Scientist: The target is a RelE/ParE family toxin from a type II toxin-antitoxin system, and the binder is an 83-residue minibinder.

Target sequence: MEFTVEYYETVAGRCPVREFLDALLASDPDDCAAIFAGLAKLRSRQAHREPLAKALGGGLFELRHVGKLNTRVLWFFMKGRRIVAVHGIRNKGQAIAPRDITTARERMHDWQERMT

Starting binder sequence: SMLDKIVKNLKDIAKFDNNHYSAIFDDDGNIYLIIVIAKGDKRVIDVEKPDESVVSVTVKKEDLKDDDKIKKIAKELEKKIKQ

Predicted starting complex, target first:
Amino acid sequence: MEFTVEYYETVAGRCPVREFLDALLASDPDDCAAIFAGLAKLRSRQAHREPLAKALGGGLFELRHVGKLNTRVLWFFMKGRRIVAVHGIRNKGQAIAPRDITTARERMHDWQERMT
Amino acid sequence: SMLDKIVKNLKDIAKFDNNHYSAIFDDDGNIYLIIVIAKGDKRVIDVEKPDESVVSVTVKKEDLKDDDKIKKIAKELEKKIKQ
């Protein structure tokens, strides 16, 4: 049975990953298509390994596409075969900034508390 | 070993003081999914096997901060996985 992919929403109903992907579609549509393809692949257990499922610790994972910039979507598993995308990042660097990790973990904890 | 991989993931999950964690591990090309769910003072640890069946143990929150108890929990999970 396949996993479902969903997106974190703030209490106010904003969807930061959708906002990120909308901006990416406008600026770099090939990168956007690659991220959507990666998220779709995560529906299959066989894709739950690098580069789509790099563990960052504490249940947080990274999906990464390498183009002109590194494009990353941070995500986590929830019970019921659910994959939740929480944060999008574009940068030139190899490392994810600590601020981005903190944001992703806060969103993960928020979603877990609201959407059990 | 499967046991070592379970122990490593339980220790990683236990570092975070929150209500829900997850991890994956590979053993001989097979993907296993660990999900920990808070239920009051307890944690339900589910492992989904490649055939989509689930084995579970329920433990006290404090047990996940004790390395000896983590190893004991991991042994019980491994036993259930291999049955």

Which site are we looking at?

Colleague: It includes the target's R45 to R49, the glycines G57 to G59, F61, F77 to R81, and a helix carrying R105 and Q112. All structures and binding outcomes here are computational estimates, not measurements. The starting design has no reliably predicted position on the target.

Scientist: What does H20F+K49R do, in the binder's first and third strands?

Colleague: Predicted binding is about unchanged, so the starting design stays. F20 lies against the target's M78 and K79, while the binder's R49 only grazes target R45. These contacts bring no evident benefit.

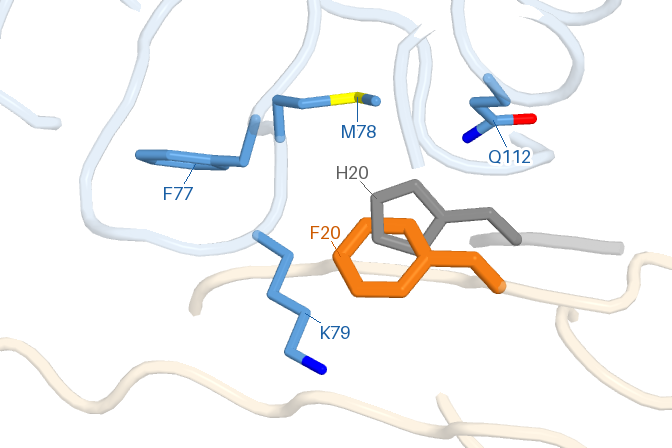
H20F beside target F77, M78, K79 and Q112, with the old side chain gray, the new one orange and target residues blue. The close-ups each come from a single predicted structure, whose polar contacts are dashed; the description keeps to bonds found in a majority of the models.

Scientist: And Y21I, in the first strand?

Colleague: It is predicted to impair binding and is dropped. An aromatic ring gives way to a smaller, branched side chain, but neither design can be placed reliably, so contacts offer no explanation.

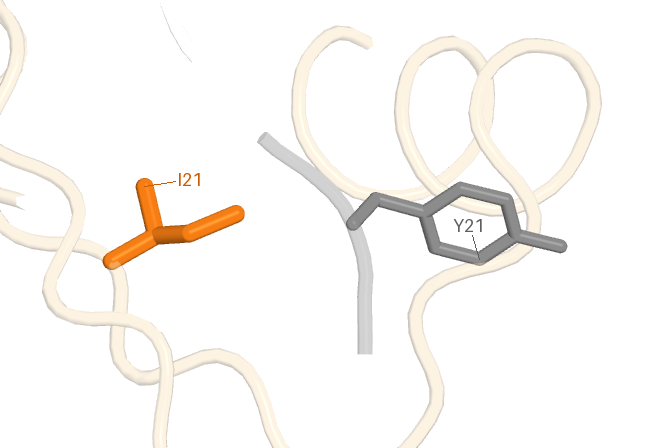
Y21I, with the old binder laid onto the new pose.

Scientist: What about I35R, in the second strand?

Colleague: This mutant is predicted to improve binding and becomes the best design so far. The binder now has a credible pose, yet the long, positive arginine makes no consistent target contact, leaving the reason unclear.

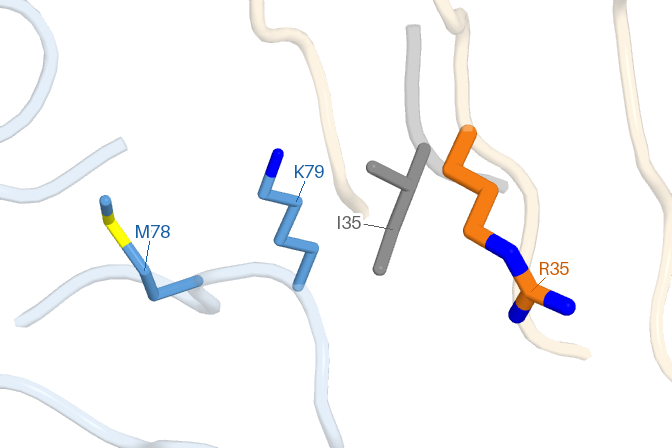
I35R with target M78 and K79.

Scientist: With R35 in place, how does H20L fare?

Colleague: It is predicted to impair binding severely, so H20 stays. The histidine rests against target Q112 and T116, and its backbone hydrogen-bonds to Q112. With leucine the pose becomes uncertain. These polar neighbors may suit a polar side chain better.

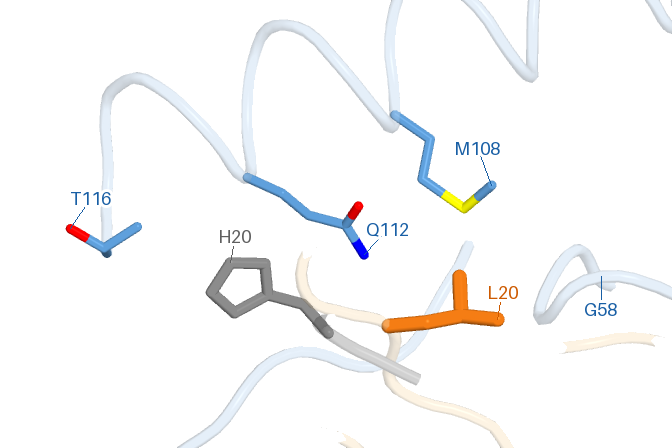
H20L with target G58, M108, Q112 and T116.

Scientist: What does Y21I do in the design carrying R35?

Colleague: Here it is predicted to improve binding greatly, and it is kept. Both side chains contact target G58, but contacts shift elsewhere. Binder N18 gains a hydrogen bond to target Q112, H20 moves its packing from target Q112 to K79, and binder I31 meets target Q46. Binder A23 leaves target F61, and binder E48 loses a backbone hydrogen bond to target R45. The smaller residue may let the binder settle differently. Evidently, a substitution's effect can reverse with its background.

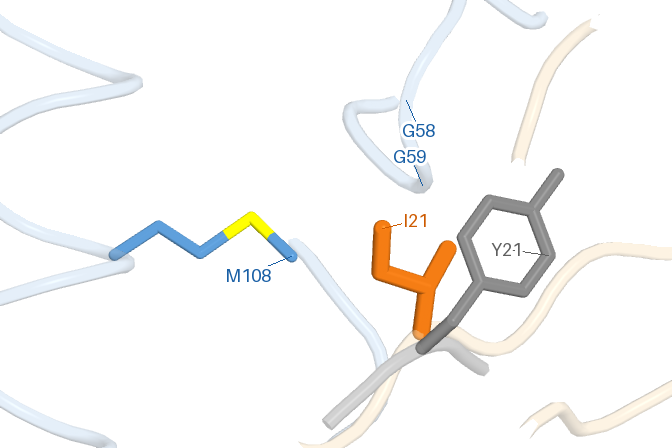
Y21I with target G58, G59 and M108.

Scientist: How about F16G+I31Y, in a loop and the second strand?

Colleague: The pair is predicted to impair binding sharply and is discarded. Binder F16 had covered target G57, G58 and R105, while I31 lay against target Q46 and R49, with a backbone hydrogen bond to R45. The mutant has no dependable placement. Glycine removes a broad packing surface and tyrosine may crowd its neighbors, but their effects cannot be separated.

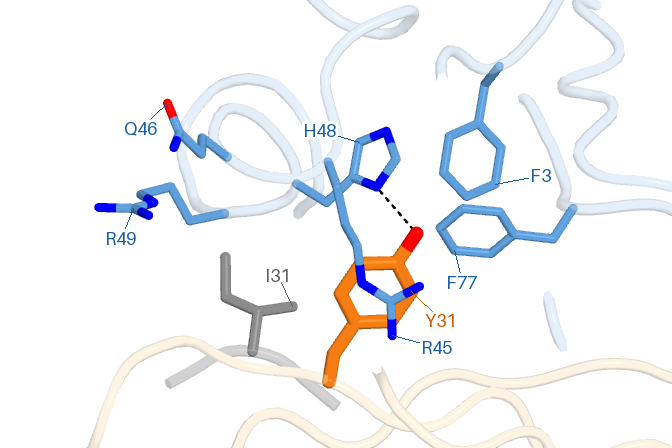
I31Y with target F3, R45, Q46, H48, R49 and F77.

Scientist: And N19H, in the loop before the first strand?

Colleague: That is predicted to impair binding heavily, so N19 remains. The asparagine only brushes target Q112 and E113, yet histidine leaves the pose unresolved. Such light contact hardly explains the loss, though the loop may need a compact residue.

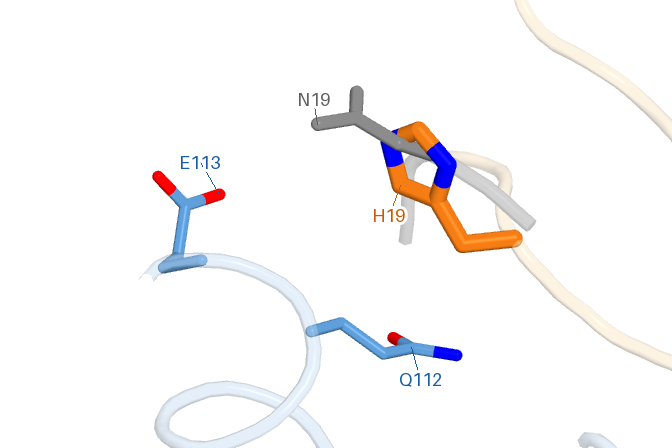
N19H laid onto the earlier pose, with target Q112 and E113.

Scientist: What happens with I31A alone?

Colleague: Alanine is predicted to impair binding greatly and is not kept. No trustworthy pose remains. Alanine could still offer a backbone hydrogen bond to target R45, so the likelier cause is losing isoleucine's bulk against target Q46 and R49.

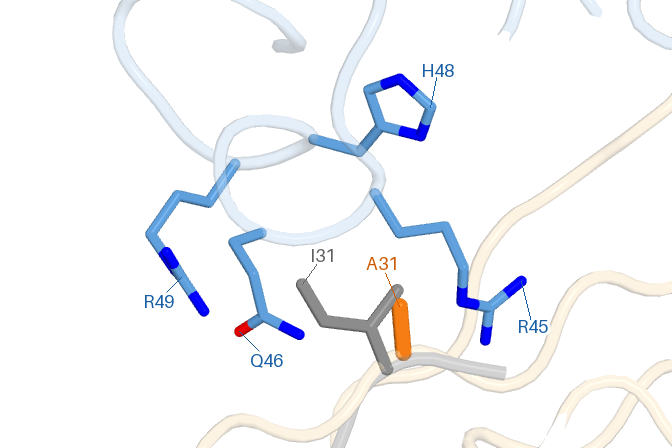
I31A laid onto the earlier pose, with target R45, Q46, H48 and R49.

Scientist: What about H20Q+E62S, in the first strand and second helix?

Colleague: Together they are predicted to improve binding, and both join the best design so far. Q20 keeps the backbone hydrogen bond to target Q112, nestles against M78 and Q112, and hydrogen-bonds to the backbone of K79, a residue histidine simply leaned on. Binder N18 and N19 also close in on Q112, with N19 bonding to its backbone. Position 62 has no lasting target contact before or after, so glutamine's flexible amide is the likelier contributor, although no mutant isolates it.

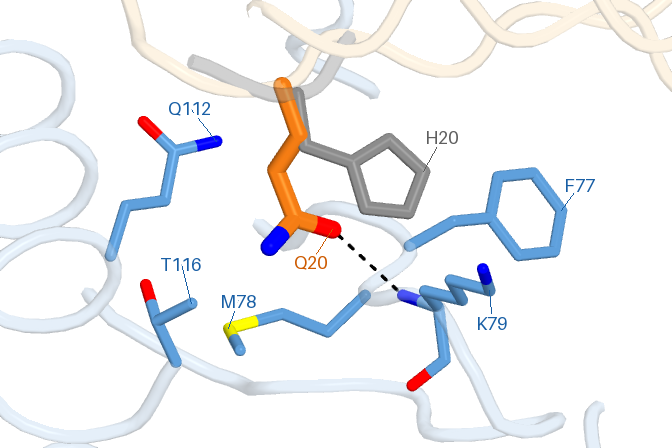
H20Q with target F77, M78, K79, Q112 and T116.

Scientist: How does I21V compare with that design?

Colleague: It is predicted to impair binding, so I21 stays. Valine still touches target G58, and binder I31 gains contact with target R45. However, I31 leaves target H48, N18 loses packing with target Q112, and binder K49 loses its backbone hydrogen bond to R45. Removing one carbon may shift how the whole binder sits.

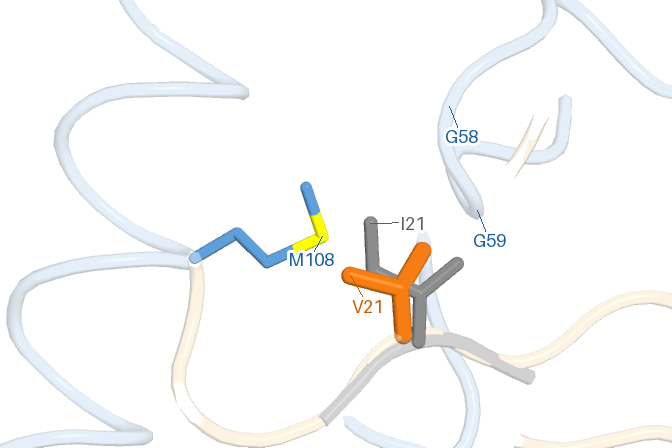
I21V with target G58, G59 and M108.

Scientist: And R35V+E48R, in the second and third strands?

Colleague: This combination is predicted to impair binding severely and is set aside. Valine gives up R35's contact with target K79. Binder E48 had formed salt bridges with target R45 and R81, whereas arginine puts a positive charge beside them. Binder E52 also loses its hydrogen bond to target M1 and its packing with R81. Repulsion is a plausible cause, but R35V may contribute.

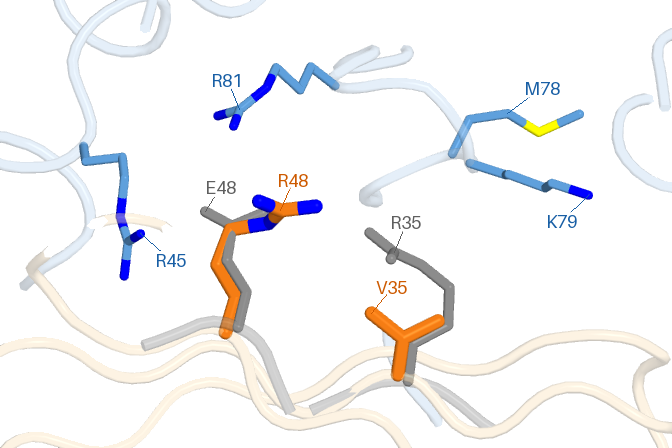
R35V+E48R with target R45, M78, K79 and R81.

Scientist: What does I37Y do, in the second strand?

Colleague: Predicted binding hardly moves, and I37 is retained. Isoleucine sits against target K79, whereas tyrosine only skims it, and binder R35 loses its K79 contact too. That packing appears to be dispensable here.

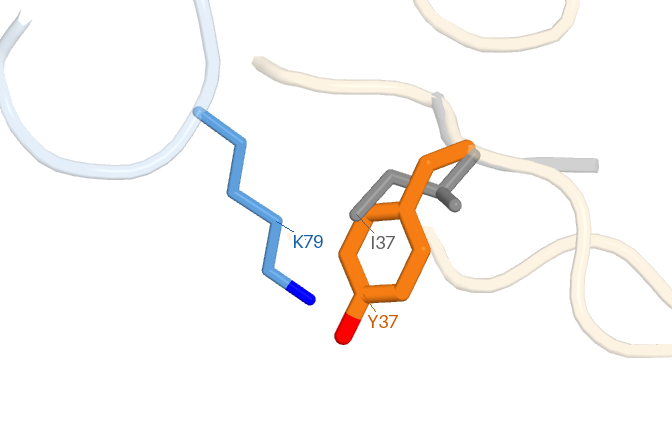
I37Y with target K79.

Scientist: And E52Y, in the fourth strand?

Colleague: Binding is expected to stay about level, so E52 remains. Glutamate hydrogen-bonds to the backbone of target M1, lies against M1 and R81, and forms a salt bridge with R81. Tyrosine keeps all but the salt bridge, and both it and binder I31 gain contact with target R45. Added packing may offset the lost charge.

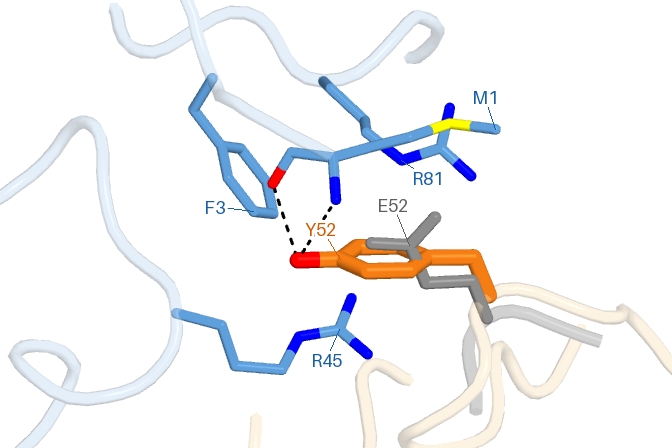
E52Y with target M1, F3, R45 and R81.

Scientist: What about E48D?

Colleague: Aspartate is predicted to impair binding and is not adopted. The salt bridges to target R45 and R81 survive, and nearby contacts are even added, including backbone hydrogen bonds from D48 to R45 and binder E52 to R81. But binder N18 and N19 lose packing with target Q112, and N19 loses its hydrogen bond there. The shorter side chain may draw the binder toward the arginines at the loop's expense.

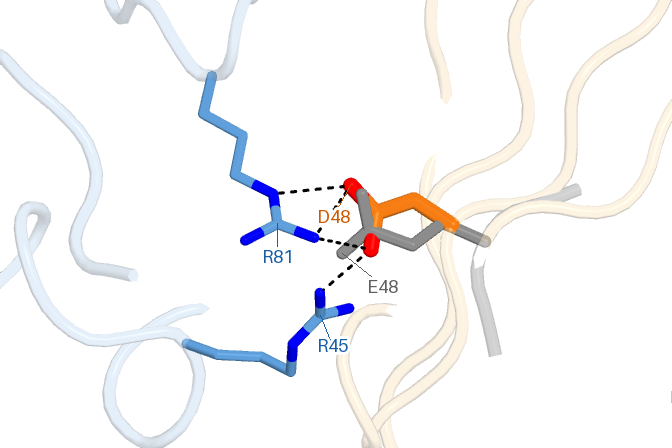
E48D with target R45 and R81.

Scientist: How does N19K fare?

Colleague: It is predicted to impair binding strongly, so asparagine stays. In the best design so far, N19 fits against target Q112 and hydrogen-bonds to its backbone. With lysine, the binder's position is uncertain. As with histidine, a larger side chain may not fit this loop.

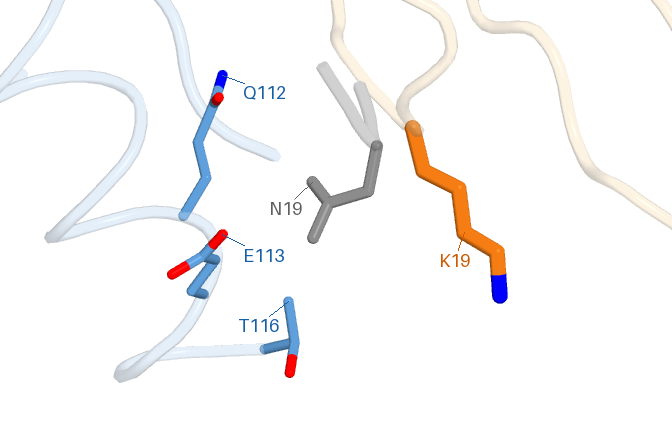
N19K with target Q112, E113 and T116.

Scientist: And E52N?

Colleague: This substitution is predicted to impair binding greatly and is rejected. Glutamate's contacts with target M1 and R81 give way to an unreliable pose. Lost charge alone seems insufficient, since tyrosine is tolerated. Asparagine may lack both the charge of glutamate and the reach of tyrosine.

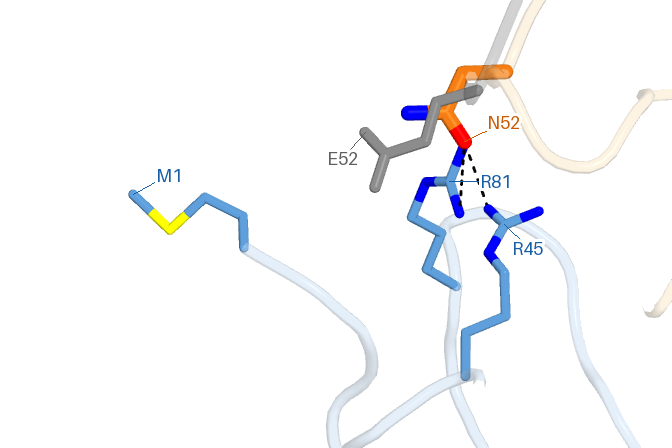
E52N with target M1, R45 and R81.

Scientist: Which design is best overall?

Colleague: The one carrying H20Q+Y21I+I35R+E62S. It is predicted to bind far better than the start, with a confidently modelled interface.

Final binder sequence: SMLDKIVKNLKDIAKFDNNQISAIFDDDGNIYLIRVIAKGDKRVIDVEKPDESVVSVTVKKSDLKDDDKIKKIAKELEKKIKQ

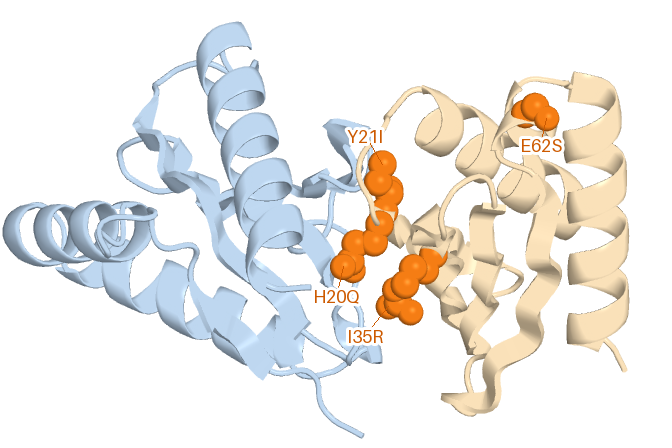
The final complex, with the target pale blue, the binder pale orange and side chains that differ from the start as orange spheres.

Scientist: So what does this target want from a binder?

Colleague: The predictions favor a largely hydrophobic strand face flanked by polar contacts. Isoleucine suits binder position 21, against target G58, once R35 is present, and position 31, against target H48 and R49. Binder F16 covers target G58 and R105. Binder I24 and L33 meet target F77, and D26 pairs with target R49, though no mutant tests those three.

Around target Q112 and the K79 backbone, the predictions favor the binder's amides N18, N19 and Q20. Near target R45 and R81, they favor glutamate at binder position 48 and either glutamate or tyrosine at 52. Position 37 accepts isoleucine or tyrosine.

They argue against histidine or lysine at 19, leucine at 20, trimming the isoleucines at 21 or 31, and shortening the side chains at 48 or 52. A positive charge at 48, facing the target's arginines, is probably also best avoided.